A minibinder against an ArnR1-like winged helix-turn-helix domain

We start with an 83-residue helical minibinder that lays its second helix against the target, an ArnR1-like winged helix-turn-helix domain-containing protein from a Candidatus Bathyarchaeota archaeon.

Target sequence: MKRRRVDLNFAKIVLAELERYGPLGRTQLEKRALIKDGSRATRARFDGILQFLKEHGYVEKASAERRAPYRITGKGRRFLEAL

Starting binder: MAELSPEEEELIREFREAARRGDIESMLEVIAEYAAMGVEDEEVPREFMRRLDEIMEEVEKEGPSPELMRAYEKLKERAERAR

The two are predicted to dock like this:
């Protein structure tokens, strides 16, 4: 099964929200990102983007708590700047 | 003479394949992913970009569009801004 391409525009939006507003909980991050991306964004696309960002180390939980907010990492900042 | 890691060699292969099919999004992802790695050795980033330039020269000789060349130059500029 071929992997789908990462939606780089949406990834950029998500990373930019975290860079600008600091750590955000999943629900707040999703809401902000969906509004900025307009009608093309869906919850399923957000879940996929968040997984991609976490797997590559571009975002991380701000603490060890189960519901800790997400924050952008130094690696994520470098990725965002190249976009 | 800088040698690329296996990881960087894989990025080069992905870039070549994307360039041959005109897949600008995948090309951008490769460049952004490399920039995110934050390689410390000055010679390795220069060698990585030289390898990308060689690929683009091959694509040019096979008849690339002016739009592709302009897009590549912008991507290269973005990657050079990443620190």
């Amino acid at each position: 099964m071929k992997r789908r391409r990462v939606d780089l525009n949406f990834a950029k939006i998500v990373l930019a929200e975290l860079e600008r507003y600091g750590p955000l909980g999943r629900t707040q991050l999703e809401k902000r990102a969906l509004i900025k991306d307009g009608s093309r964004a869906t919850r399923a696309r957000f879940d996929g983007i968040l997984q991609f960002l976490k797997e590559h180390g571009y975002v991380e939980k701000a603490s060890a708590e189960r519901r800790a907010p997400y924050r952008i990492t130094g690696k994520g900042r470098r990725f965002l700047e190249a976009l | 003479m800088a040698e690329l890691s296996p990881e960087e060699e894989e990025l080069i292969r992905e870039f070549r394949e994307a360039a041959r099919r005109g897949d600008i999004e995948s090309m951008l992802e490769v460049i952004a992913e490399y920039a995110a790695m934050g390689v410390e050795d000055e010679e390795v980033p220069r060698e990585f970009m030289r390898r990308l330039d060689e690929i683009m020269e091959e694509v040019e000789k096979e008849g690339p569009s002016p739009e592709l060349m302009r897009a590549y130059e912008k991507l290269k500029e973005r990657a050079e801004r990443a620190r």

Along that helix, Leu28, Glu29, Ala32 and Ala36 cover a largely hydrophobic patch made of target Leu8, Tyr58, Phe79 and Leu83. Ala36 adds a backbone hydrogen bond to target Arg78, and Asp23, in a binder loop, forms a salt bridge with target Arg5. Every structure and effect on binding here is a computed estimate, presumably sensible but never measured. Each mutant is compared with the parent, the best design so far, and all substitutions are in the binder.

1. With Leu28Gln, predicted affinity rises. Glutamine rests against target Leu8 and Leu83 just as leucine does, and the only new feature is an unpromising approach of binder Glu25 to the like-charged target Asp7. These contacts don't explain the gain. The mutant becomes the parent.

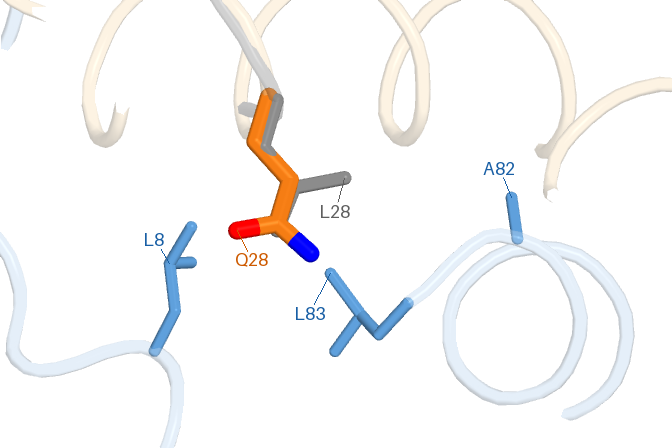
Leu28Gln beside target Leu8, Ala82 and Leu83, with the old side chain gray, the new one orange and target residues blue. Each close-up shows one of several predicted models, with close polar atoms joined by dashes; the text follows the consensus of the predictions, so the two can differ.

2. Arg21Glu with Glu29Leu ranks higher. Position 21, previously without a steady contact, forms a salt bridge with target Arg3. Leu29 keeps the glutamate's contacts with target Val6 and Leu8 and also reaches Phe52 and Phe79, greasy surroundings that should suit it better than a charge. The approach to target Asp7 also disappears. We can't divide the credit, and both substitutions carry forward.

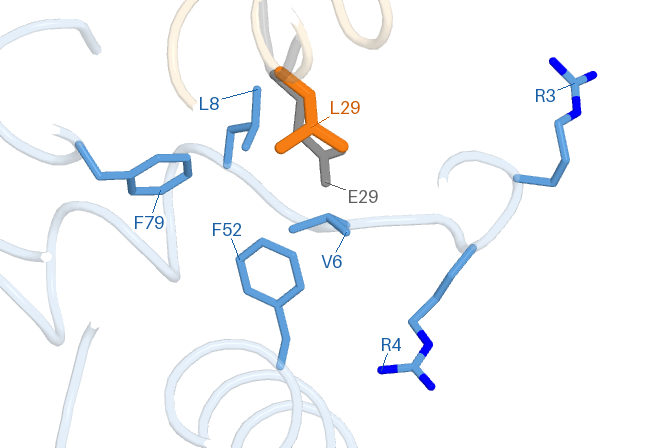
Glu29Leu among target Val6, Leu8, Phe52 and Phe79.

3. The mutant carrying Glu33Lys and Ala35Val is predicted to bind worse. In the parent, Glu33 hydrogen-bonds to target His56, which lysine only grazes. Val35 gains contact with target Ala82, and Glu25 pairs with target Arg5, but the binder shifts. Gln28 and Ala32 lose hold of target Leu83, including a hydrogen bond from Gln28 to its backbone. The parent stays.

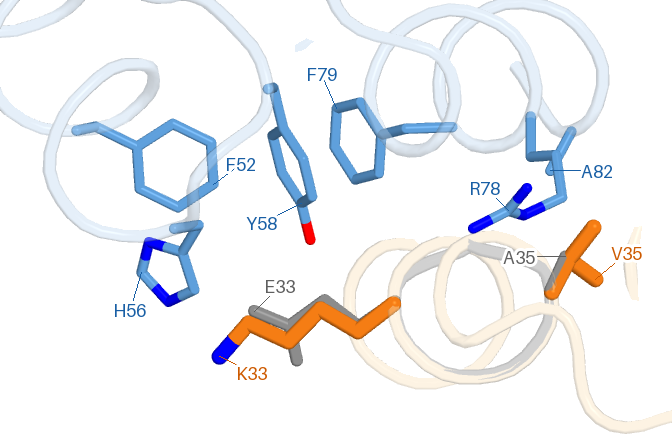
Glu33Lys and Ala35Val near target Phe52, His56, Tyr58, Arg78, Phe79 and Ala82.

4. Glu17Ile plus Val30Ile leaves predicted affinity about level. On helix 1, position 17 gives up a salt bridge with target Arg3, while Ile30 on helix 2 now leans against that arginine. The bond from Glu33 to target His56 goes too, so neither polar contact looks essential. We keep neither substitution.

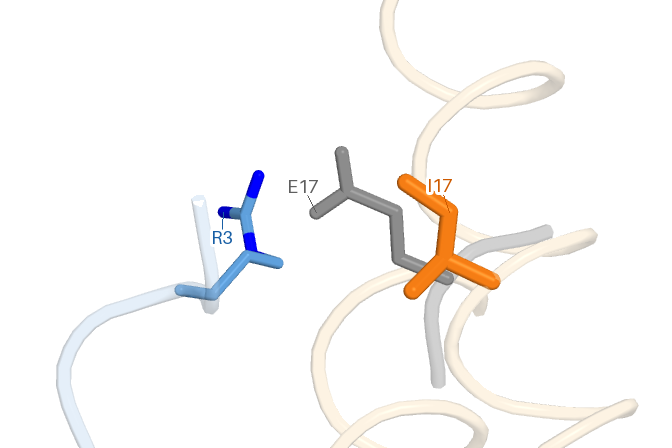
Glu17Ile beside target Arg3.

5. For Glu25Asn with Tyr34Phe, predicted affinity rises. Glu25 only brushes the target, whereas the shorter, neutral asparagine settles against target Arg5 and Leu8 and hydrogen-bonds to the backbone of Val6. Position 34 has no steady target contact either way, so Asn25 is the likelier contributor, though it isn't tested alone. This is our new parent.

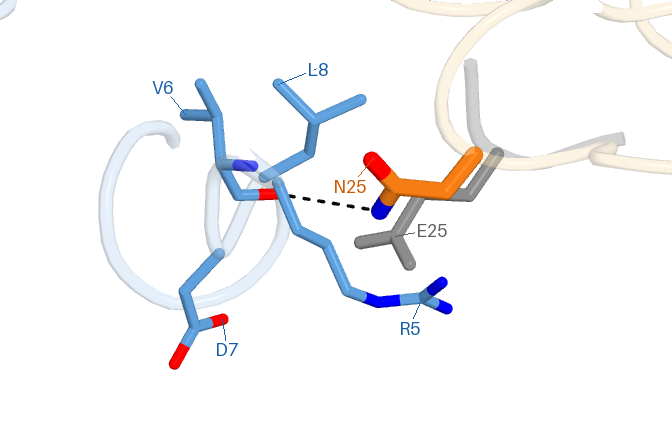
Glu25Asn alongside target Arg5, Val6, Asp7 and Leu8.

6. Ala35Val on its own ranks about the same. Valine turns glancing contacts with target Arg78 and Ala82 into real packing, but Ala32 loses target Leu83, perhaps an even trade. This points toward Lys33 as the trouble in mutant 3, although the parent there differs. Ala35 stays.

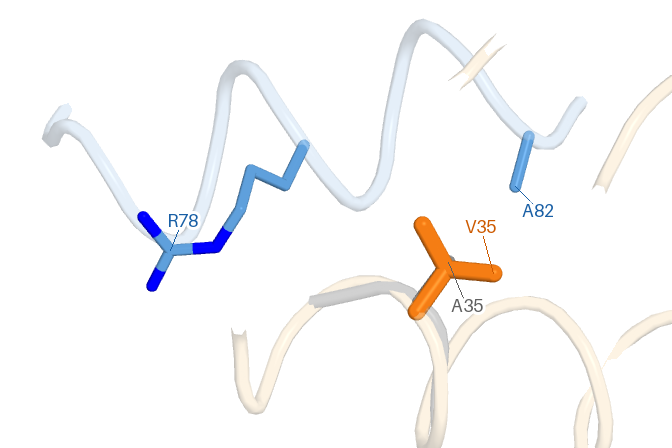
Ala35Val next to target Arg78 and Ala82.

7. Ile12Val makes no appreciable difference to predicted affinity. Neither side chain on helix 1 holds a contact with the target, so removing a methyl group has little to act on. The parent stands.

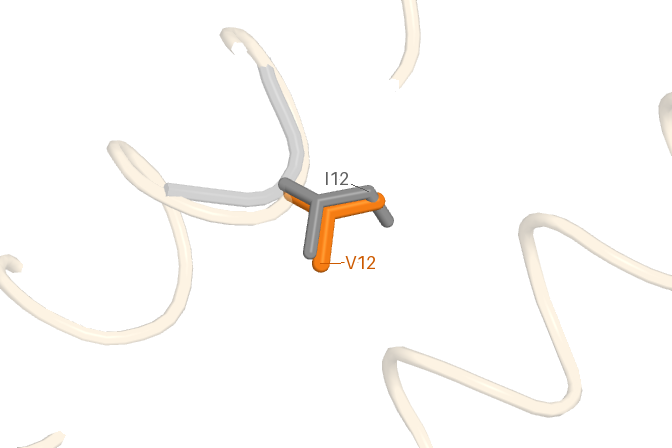
Ile12Val, with no target residue near enough to draw.

8. With Ala32Glu, the design is predicted to bind far worse, and no reliable bound arrangement emerges. The parent's alanine sits against target Phe79 and Leu83. Glutamate would probably force both bulk and an unpaired charge into that close hydrophobic contact. We keep alanine.

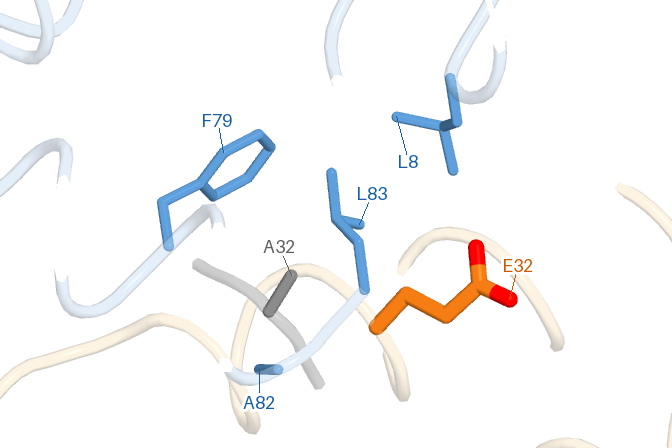
Ala32Glu laid onto the parent's pose, among target Leu8, Phe79, Ala82 and Leu83.

9. Glu14Gln together with Gln28Lys ranks lower. Removing the charge at position 14 on helix 1 costs a salt bridge with target Arg3, and Lys28 keeps target Leu8 but loses Leu83. Binder Lys74 gains a hydrogen bond to the backbone of target Glu81, while binder Ala82 loses target Glu81 and Ala82. Either substitution could be responsible, and both are dropped.

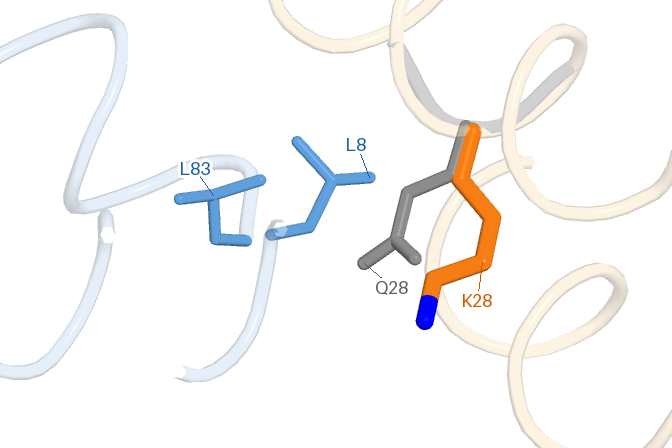
Gln28Lys beside target Leu8 and Leu83.

10. For Gln28Ile with Ala36Tyr, predicted affinity falls sharply, and the binder can't be placed with confidence. In the parent, Ala36 nestles against target Tyr58, Lys75 and Phe79, where a tyrosine ring plausibly has no room. Branched isoleucine may also fit poorly against target Leu8 and Leu83, so the cause stays open. The parent remains.

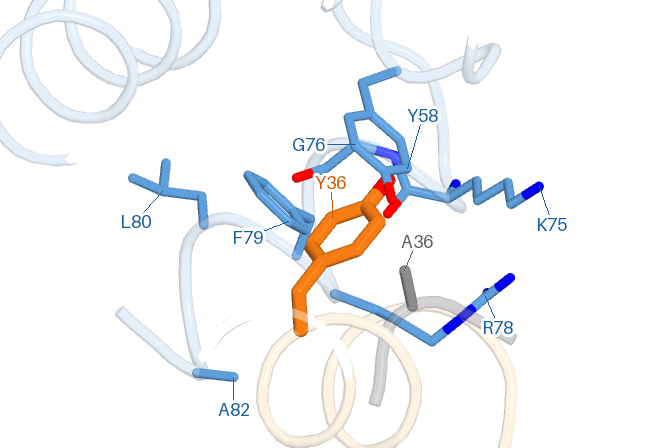
Ala36Tyr laid onto the parent's pose, with target Tyr58, Lys75, Arg78 and Phe79 around it.

11. Met49Phe ranks level with the parent. This helix 3 position makes no lasting target contact with either residue, and the binder seems to accommodate the ring. It isn't carried forward.

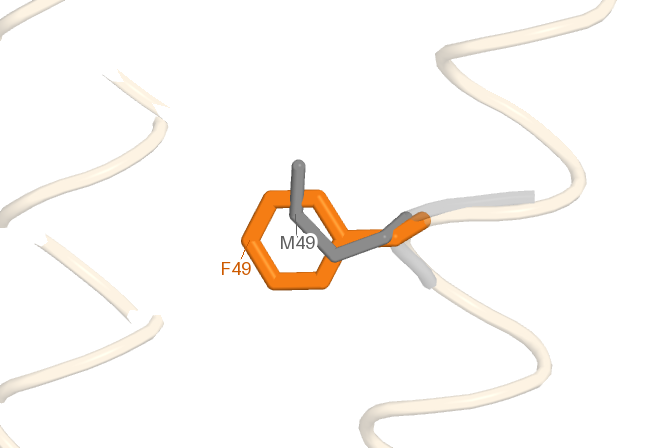
Met49Phe, with no target residue within drawing range.

12. The combination of Ala36Pro and Gly38Pro ranks far lower. Pro36 still touches target Lys75 and Phe79, but loses Tyr58 and the backbone hydrogen bond to Arg78. In the following loop, Pro38 loses glycine's light touch on that arginine. Proline restricts the backbone, so either substitution could distort the end of helix 2. We discard both.

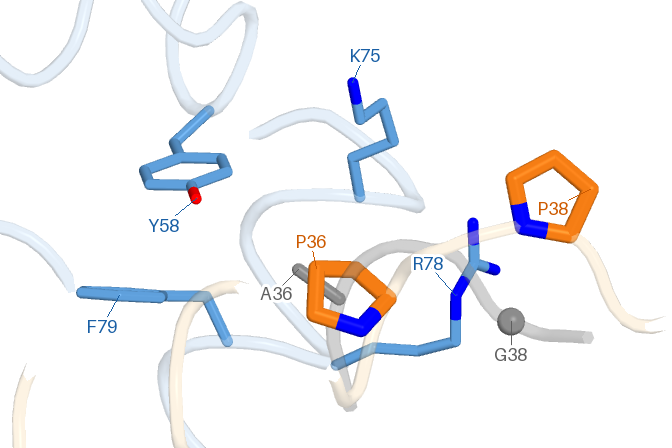
Ala36Pro and Gly38Pro near target Tyr58, Lys75, Arg78 and Phe79.

13. Ser26Ala with Arg78His is predicted to bind about as well as the parent. Ala26 on helix 2 picks up target Arg4. On binder helix 4, histidine replaces a loosely touching arginine, packs against target Ala82 and Leu83, and hydrogen-bonds to the backbone of target Glu81 and Leu83. Binder Ala82 loses target Ala82. The added contacts bring no net gain, and the parent stays.

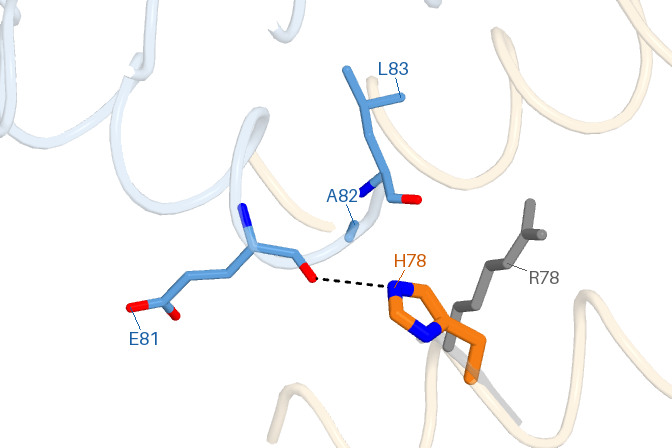
Binder Arg78His beside target Glu81, Ala82 and Leu83.

14. With Glu14Gly and Arg78Pro, predicted affinity holds steady. Pro78 rests on target Ala82 and Leu83, while binder Ala82 again loses target Ala82. Glycine gives up the salt bridge with target Arg3, which suggests that the bridge is dispensable and that Lys28 may matter more in mutant 9. Neither substitution is kept.

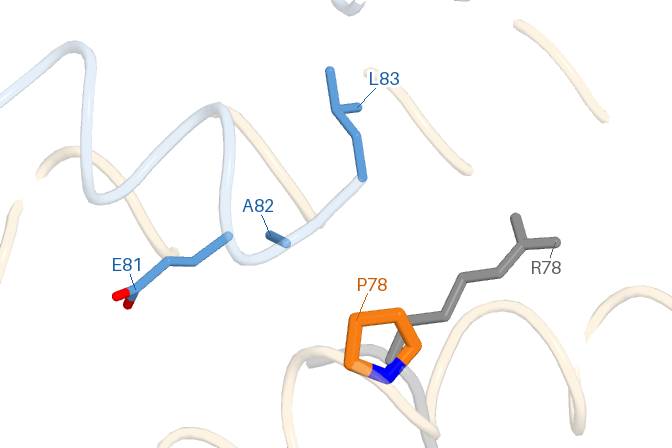
Binder Arg78Pro beside target Glu81, Ala82 and Leu83.

15. Asp23Ser plus Arg78Leu ranks much the same. Serine loses the salt bridge to target Arg5, and Ala32 slips off target Leu83. Leu78, like the arginine, only skims the target's last three residues. Binder position 78 thus seems indifferent to very different side chains. We stay with the parent.

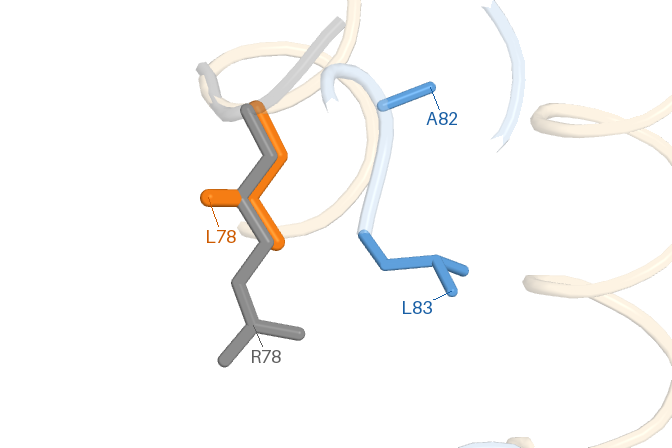
Binder Arg78Leu near target Ala82 and Leu83.

16. For Gln28Leu with Leu29Glu, predicted affinity falls steeply. Both restore starting residues. Leu28 keeps target Leu8 but loses Leu83, while Glu29 gains a salt bridge with target Arg3 but loses Phe79. Asn25 also loses its bond to the backbone of target Val6. The new bridge apparently can't make up for these losses, though we can't separate the two substitutions. The parent stands.

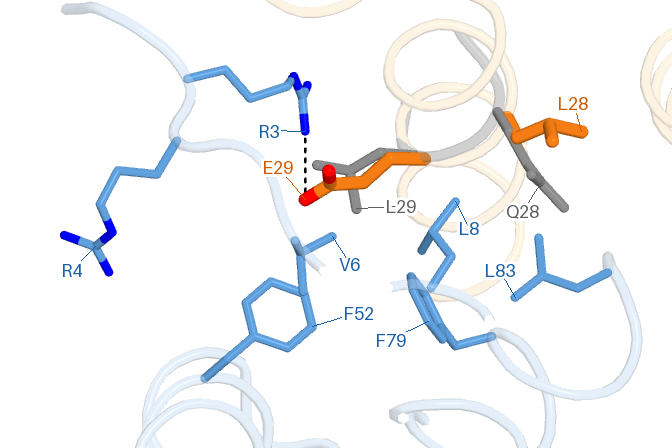
Leu29Glu and Gln28Leu with target Arg3, Val6, Leu8, Phe52, Phe79 and Leu83.

The best design overall is mutant 5, carrying Arg21Glu, Glu25Asn, Leu28Gln, Glu29Leu and Tyr34Phe. It ranks far higher than the start, and its interface is predicted with confidence.

Final binder: MAELSPEEEELIREFREAAREGDINSMQLVIAEFAAMGVEDEEVPREFMRRLDEIMEEVEKEGPSPELMRAYEKLKERAERAR

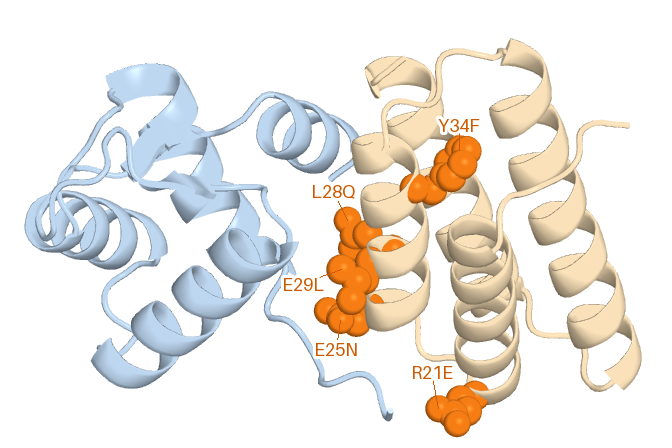
The whole final complex, with the target pale blue, the binder pale orange and side chains that differ from the start as orange spheres.

So what does this target want? The predictions favor one helix face, binder positions 25, 28, 29, 32, 33 and 36, laid across its hydrophobic patch. They favor a neutral hydrogen-bonding asparagine at 25, by the backbone of target Val6, and glutamine over leucine at 28, against target Leu8 and Leu83. At 29 they favor hydrophobic leucine, reaching target Phe52 and Phe79. Small alanines suit 32 and 36, where the helix meets target Phe79, and glutamate suits 33, by target Arg3 and His56.

Acidic residues at binder positions 14 and 23 pair with target Arg3 and Arg5, but either bridge can go with little predicted cost, and extra contacts from binder positions 35 and 78 bring no clear gain. The clearest thing to avoid is glutamate at 32. With less certainty, since they come in paired substitutions, the predictions also discourage lysine at 28 or 33, isoleucine at 28, glutamate at 29, a bulky ring at 36, and prolines where helix 2 ends.